Interviewer: What is the target?

Designer: A cyclic nucleotide-binding protein from Bacteroidota, possibly just one domain of it. The site is mostly helical, with some strand and loop.

Interviewer: The target sequence is: MIAQVIAYFNSICSMPAELVADLERLVEIKELKKDDFLLKAGKISNHASWILKGLVRSFYLKDTEEITTKFLWEGATVTSVYSFYSRKPGNENIVALEDTTLAMLRFDDLQYLYKNHPVFNYIGRVITEQYLYMLEIEVYNLRKQKAEDRYQFIVKHLPDLLQRVPLKYLATYLGMNLETLSRIRAKR

The starting design, an 88-residue minibinder, is: HRMTPADALREIKRQERRLEEALRRSGEPALERLARMARDAREYPSPDDPRAPFYLYMILQYGQSFAFDMAARGDPLAGELNRILFGR

Folding the sequences together gives this model.
């Protein structure tokens, strides 16, 4: 429902009625079934999206091997940054792991909102700054930590993620082969 | 200058009291989990702990999801939670 994303934007900065009216007109709701792609490698990413319900996986291919970069669930902003902002095809795939509902803004509609609504410029800057901060954390040190330590954190604090994500995709996210992860999980 | 992931995680740990206060006002079990994550992270021995970037990333993503849900229910603490998580 559009109201959820509008409430989210309002929680960042109170929005005037004219901005709310434009958002209600421009925001598109998209439904994905499990295994549907939001974006395939080689396509241009045309939307900034927010997950209202569901779970998606971001991945790319290195030769024939899938490398999972993100799992994103309710409340997350979803876009392929390179493709969305450069307006060129990228190598990222984004696929639903369960039935997923997204609120979406097209690139051109986003630019219209920024140009015509100062409050939405502030909201967009906050969201973009948060997204940039999280990307830097991901780049800075994720590869240095042992996969087992990352797995144990998920087990302790995010057990719901373990229930929602197939083990094979978790393995590619952690940078482990599935057999190794299966053994770690089986140890008592 | 820009904070490292470990510096940011320590800031979230300092905000533990505010997270507990938000829990009392909201009554949401998800905030208790977030507060527990922040408490567990305070035991890191140095700012360069190799575990800090992943822990911070997951704390931010989980907290962002919860703030989104709070906003959708009209809970006025959603904005405060985002400020705690992202240091604004």
């Amino acid at each position: 429902m559009i109201a959820q994303v509008i409430a989210y934007f309002n929680s960042i900065c109170s929005m005037p009625a004219e901005l709310v009216a434009d958002l209600e007109r421009l925001v598109e709701i998209k439904e994905l079934k499990k295994d549907d792609f939001l974006l395939k490698a080689g396509k241009i990413s045309n939307h900034a999206s927010w997950i209202l319900k569901g779970l998606v996986r971001s991945f790319y291919l290195k030769d024939t091997e899938e490398i999972t970069t993100k799992f994103l669930w309710e409340g997350a902003t979803v876009t392929s940054v390179y493709s969305f902002y450069s307006r060129k095809p990228g190598n990222e795939n984004i696929v639903a792991l369960e039935d997923t509902t997204l609120a979406m803004l097209r690139f051109d509609d986003l630019q219209y909102l920024y140009k015509n609504h100062p409050v939405f410029n502030y909201i967009g800057r906050v969201i973009t700054e948060q997204y940039l901060y999280m990307l830097e954390i991901e780049v800075y040190n994720l590869r240095k930590q042992k996969a087992e330590d990352r797995y144990q954190f998920i087990v302790k604090h995010l057990p719901d993620l373990l229930q929602r994500v197939p083990l094979k995709y978790l393995a590619t996210y952690l940078g482990m082969n599935l057999e190794t992860l299966s053994r770690i999980r089986a140890k008592r | 200058h820009r904070m490292t992931p470990a510096d940011a995680l320590r800031e979230i740990k300092r905000q533990e009291r505010r997270l507990e206060e938000a829990l009392r006002r909201s009554g949401e079990p998800a905030l208790e989990r977030l507060a527990r994550m922040a408490r567990d992270a305070r035991e890191y021995p140095s700012p360069d702990d190799p575990r800090a970037p992943f822990y911070l990333y997951m704390i931010l993503q989980y907290g962002q999801s919860f703030a989104f849900d709070m906003a959708a229910r009209g809970d006025p603490l959603a904005g405060e939670l985002n400020r705690i998580l992202f240091g604004r």

How do they meet?

Designer: Mainly through the binder's third helix, which lies against target residues including W73, M134, I137 and F153. All structures and binding effects here are model predictions, with no assay behind them. Each candidate makes substitutions in the template, the best binder so far.

Interviewer: What does P53S do in the third helix?

Designer: It is predicted to stabilize the complex, and becomes the template. Proline rested on target N141; serine rests on Y140 and hydrogen-bonds to N141 through its backbone. Binder M3 also reaches target Y133 and I137, so a small repositioning may contribute.

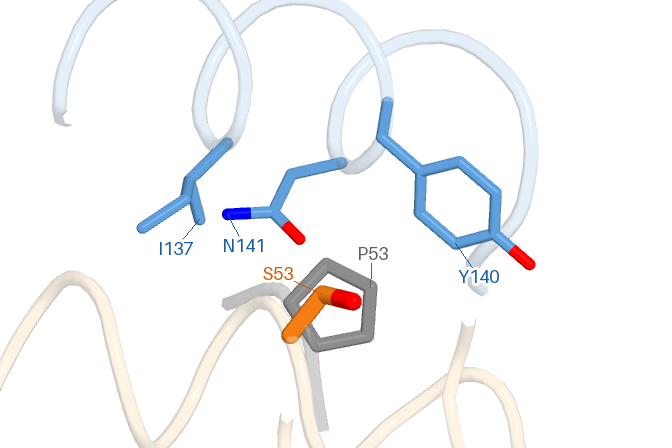
P53S beside target I137, Y140 and N141, with the old side chain gray, the new one orange and target residues blue. In every panel, a dashed line is a polar contact in that particular model; the text follows the consensus of the predictions, so the two can differ.

Interviewer: And Q61G, further along that helix?

Designer: The model expects it to destabilize the complex. Glutamine hydrogen-bonds to the backbone of target F71 and lies against W73 and M134. Glycine, with no side chain, loses the bond and most of that packing.

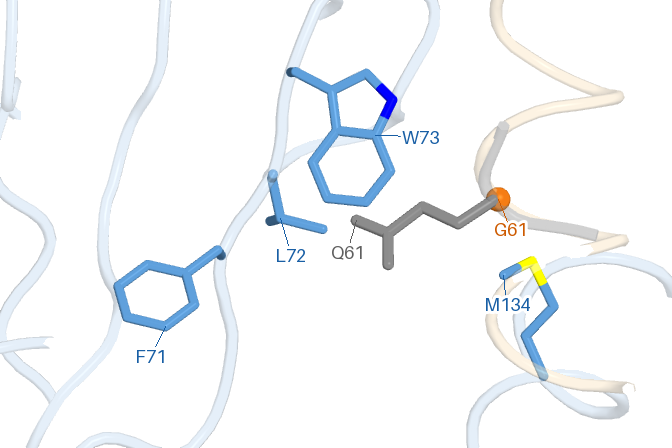
Q61G with target F71, W73 and M134.

Interviewer: What about F54M?

Designer: It is predicted to destabilize the complex greatly. The phenylalanine sits among target N141, Q145, R150, F153 and I154. Methionine no longer packs against N141 or I154, suggesting that a flexible chain cannot fill the space as the ring does.

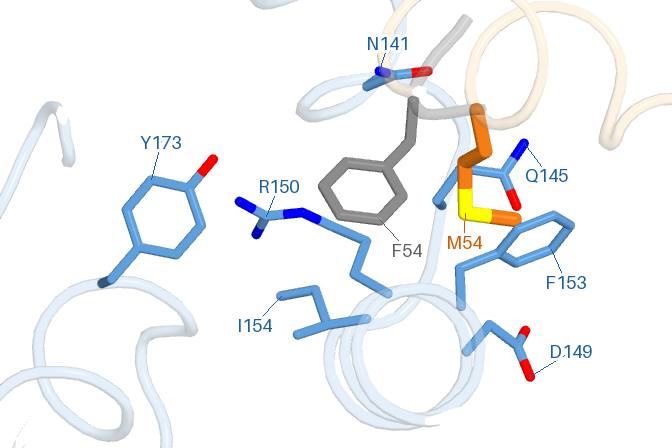
F54M among target N141, R150, F153 and I154.

Interviewer: How does the pair F54Q/Y57K fare?

Designer: Together they are expected to destabilize the complex. Q54 hydrogen-bonds to target Q145 but loses I154. K57 forms a salt bridge with target E138 and a hydrogen bond to Y173, but leaves M134 and I137. The polar gains apparently fail to repay the lost packing, though this candidate cannot apportion the blame.

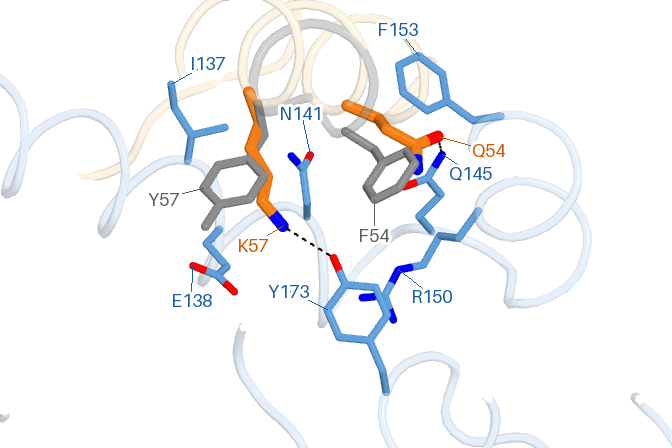
F54Q/Y57K with target I137, E138, Q145 and Y173.

Interviewer: And G79Y, in the fourth helix?

Designer: Predicted stability is essentially unchanged, so the template stays. Glycine and tyrosine both only graze target S11, and the added ring finds nothing more to hold.

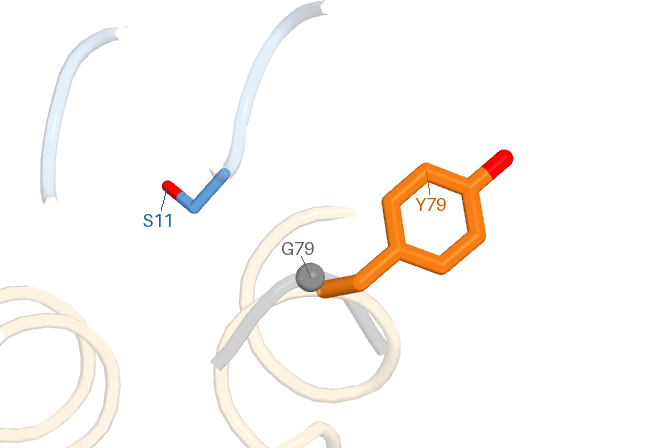
G79Y near target S11.

Interviewer: What happens with E11R/M37F, in the first and second helices?

Designer: The pair is predicted to destabilize the complex. Binder E11 only brushed target Y133, and arginine finds no lasting partner. F37 keeps target H157 and L158 but loses F153, and binder D40 loses its salt bridge to target K156. The rigid ring may fit less well, but either substitution could be responsible.

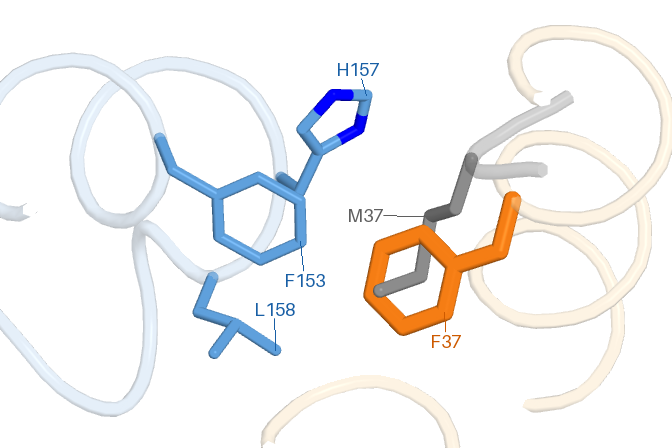
M37F with target F153, H157 and L158.

Interviewer: Back in the third helix, what about Y62E?

Designer: This is predicted to stabilize the complex and is carried forward. Tyrosine lay against target W73 and L158; glutamate keeps L158 and hydrogen-bonds to W73, whose ring NH suits a carboxylate. Binder R51 gains a salt bridge with target D149, while binder R33 loses one with D160 and S53 loses its backbone bond. The benefit may therefore involve wider resettling.

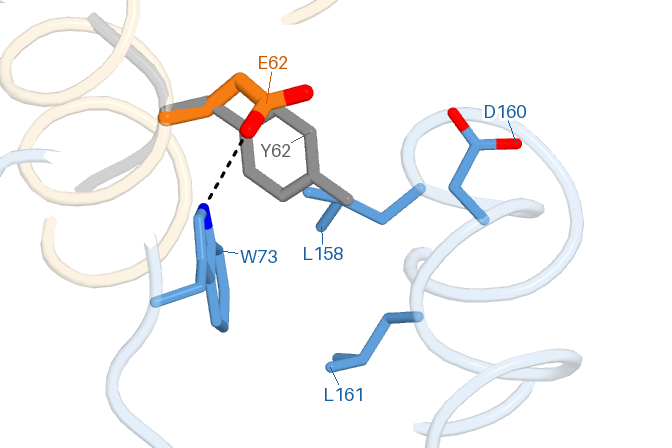
Y62E with target W73, L158 and D160.

Interviewer: And M58Q?

Designer: The prediction is that it destabilizes the complex. Glutamine retains methionine's contacts with target F153 and L158 and adds a hydrogen bond to Y173. Burying an amide among those oily side chains probably costs more than the bond returns.

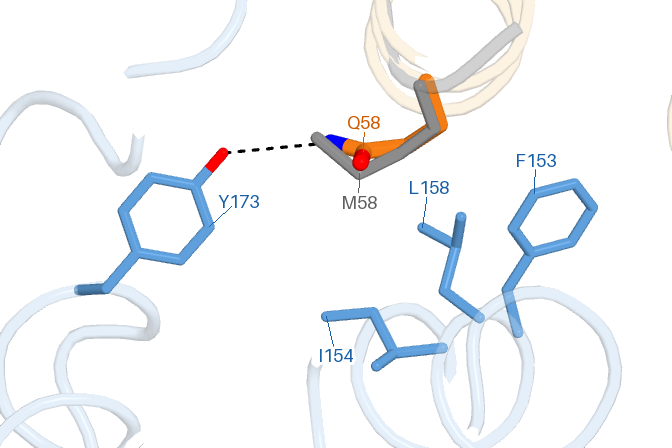
M58Q with target F153, L158 and Y173.

Interviewer: What does Y44R do, in a binder loop?

Designer: It leaves predicted stability about level and is not kept. Tyrosine had no consistent target contact. Arginine comes near the similarly charged target K156, while binder D49 gains a salt bridge with target K146; those effects may offset each other.

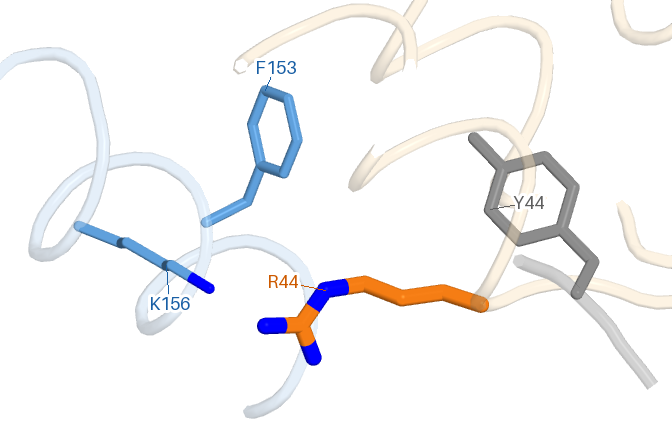
Y44R near target F153 and K156.

Interviewer: How about Y57K alone?

Designer: It is expected to destabilize the complex. Lysine again trades tyrosine's packing on target M134 and I137 for a salt bridge with E138. Covering that hydrophobic patch seems more valuable than pairing charges.

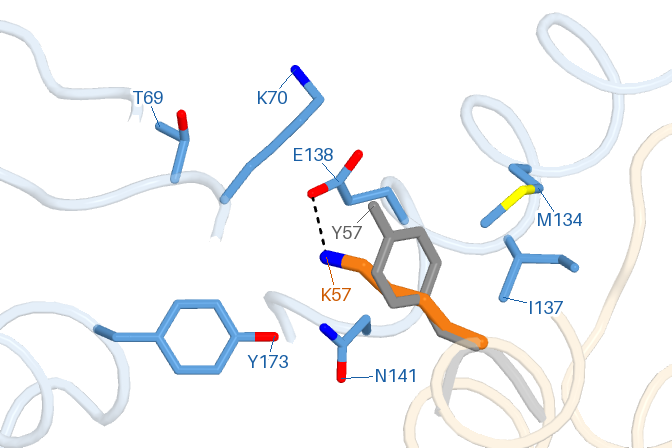
Y57K with target M134, I137 and E138.

Interviewer: And D40N/Q61E?

Designer: The model has this pair destabilizing the complex severely. N40 keeps its hydrogen bond to target H157 but loses the K156 salt bridge. E61 still lies against target W73 but loses the F71 backbone bond, plausibly because glutamate cannot donate to a carbonyl as glutamine can. Their separate costs are unknown.

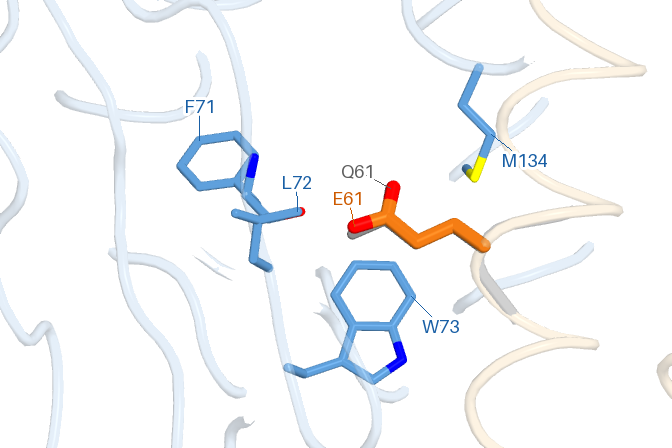
Q61E with target F71, W73 and M134.

Interviewer: What about P50A, just before the third helix?

Designer: Little changes in predicted stability, and the template stands. Proline touched target K146, whereas alanine just skims R143. That loop contact appears dispensable.

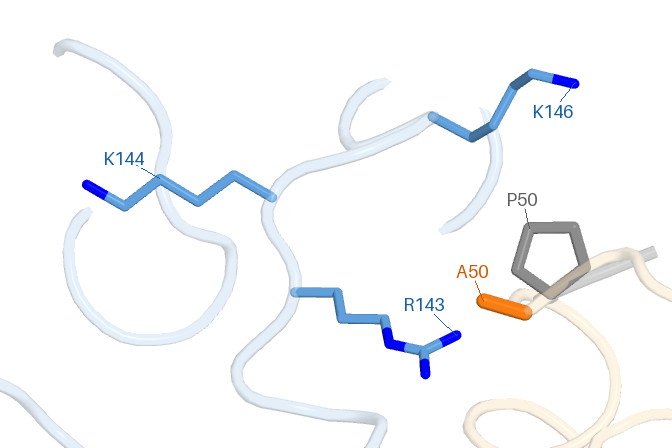
P50A near target R143 and K146.

Interviewer: And Q64N, in the third helix?

Designer: It is predicted to be roughly neutral and is not adopted. Glutamine only lightly touched target G75, A76, Q130 and M134. The shorter asparagine hydrogen-bonds to the G75 backbone, perhaps merely replacing a bond to water.

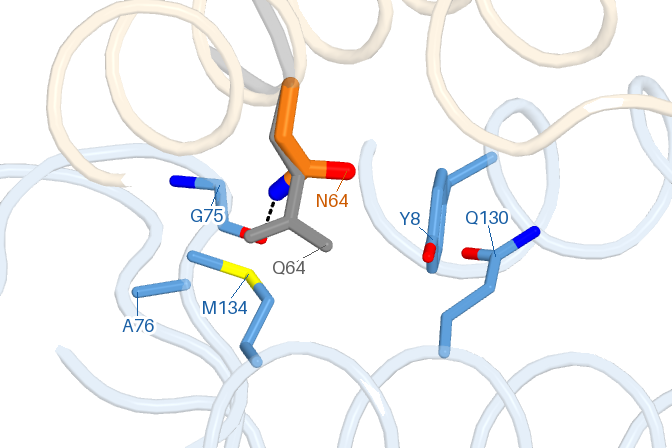
Q64N with target G75, A76, Q130 and M134.

Interviewer: What comes of Y44R/S53P?

Designer: The combination is predicted to stabilize the complex and becomes the template. R44 has no persistent target contact, and proline rests on target Y140 as serine did. Binder P5 regains Y140, and binder D40 reaches target F153. Since Y44R alone was neutral, the restored proline may be what helps, alone or with arginine. Serine had already lost its backbone bond with Y62E, which may explain the reversal, though the contacts do not settle it.

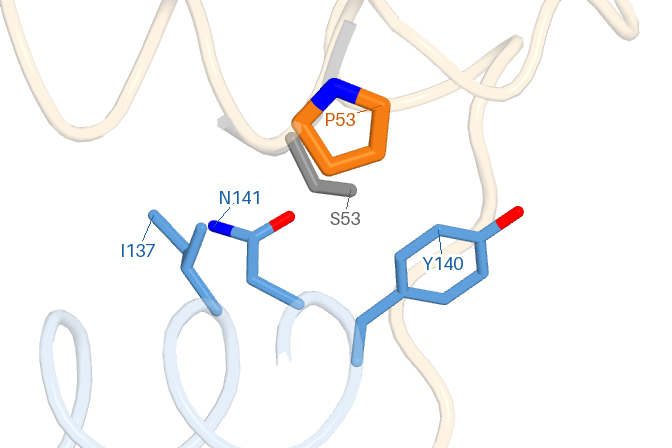
S53P with target I137, Y140 and N141.

Interviewer: What about S65L, in the third helix?

Designer: Leucine is expected to destabilize the complex. It packs against target W73 and E74 but gives up serine's hydrogen bond to the E74 backbone, probably leaving that polar group without a partner.

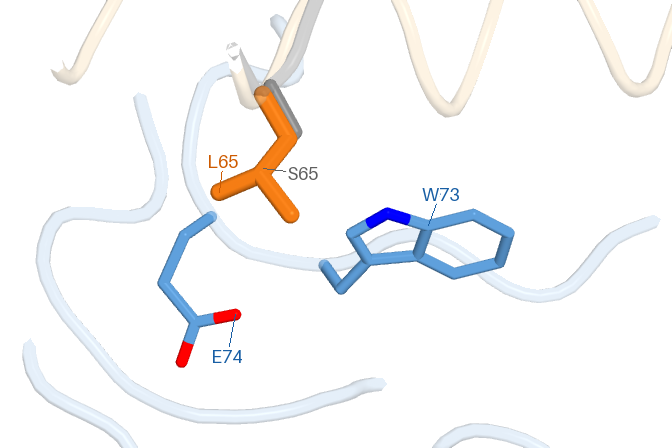
S65L with target W73 and E74.

Interviewer: And P5M, in the first helix?

Designer: That is predicted to destabilize the complex. Proline lies against target Y140, while methionine loses that contact and hardly reaches R143. The compact ring likely suits the tyrosine better.

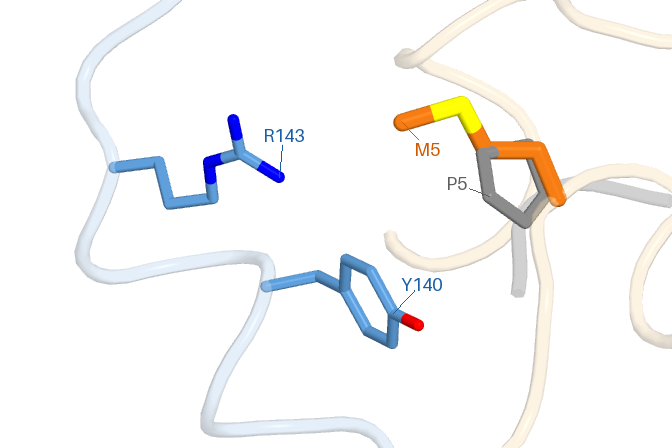
P5M near target Y140 and R143.

Interviewer: Which design is best overall?

Designer: The template from Y44R/S53P. With position 53 back to proline, it differs from the start only by Y44R/Y62E, yet is predicted to form a far more stable complex, with a confidently modelled interface.

Its sequence is: HRMTPADALREIKRQERRLEEALRRSGEPALERLARMARDARERPSPDDPRAPFYLYMILQEGQSFAFDMAARGDPLAGELNRILFGR

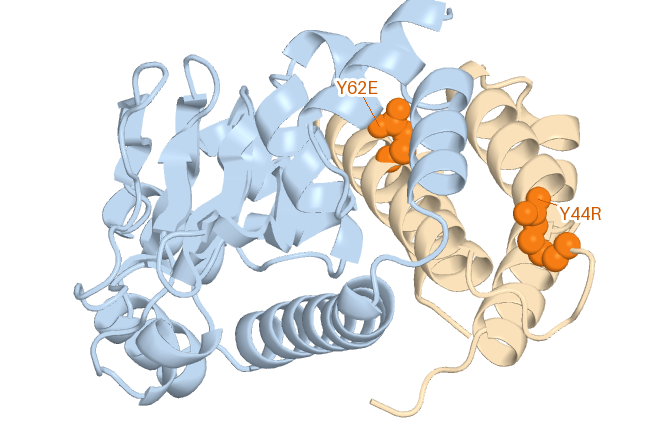
The whole final complex, target pale blue and binder pale orange, with the side chains changed by Y44R/Y62E as orange spheres.

Interviewer: So what does this target want from a binder?

Designer: The predictions favor a third helix with aromatic F54 against target R150 and I154, aromatic Y57 over M134 and I137, and nonpolar M58 against F153 and L158. They also favor well-placed polar groups: the binder's Q61 amide and S65 hydroxyl bonding to the target backbone at F71 and E74, and glutamate at 62.

Around that core, they favor binder P5 on target Y140 and, in the final setting, P53 there too. Binder M37 and acidic D40, facing target F153, K156 and H157, look worth retaining, though they were changed only in pairs. Binder positions 50, 64 and 79 tolerated the substitutions tried.

The predictions argue against replacing the ring at 54, trading hydrophobic packing for a salt bridge or buried amide, and removing side chains that hydrogen-bond to the target's backbone.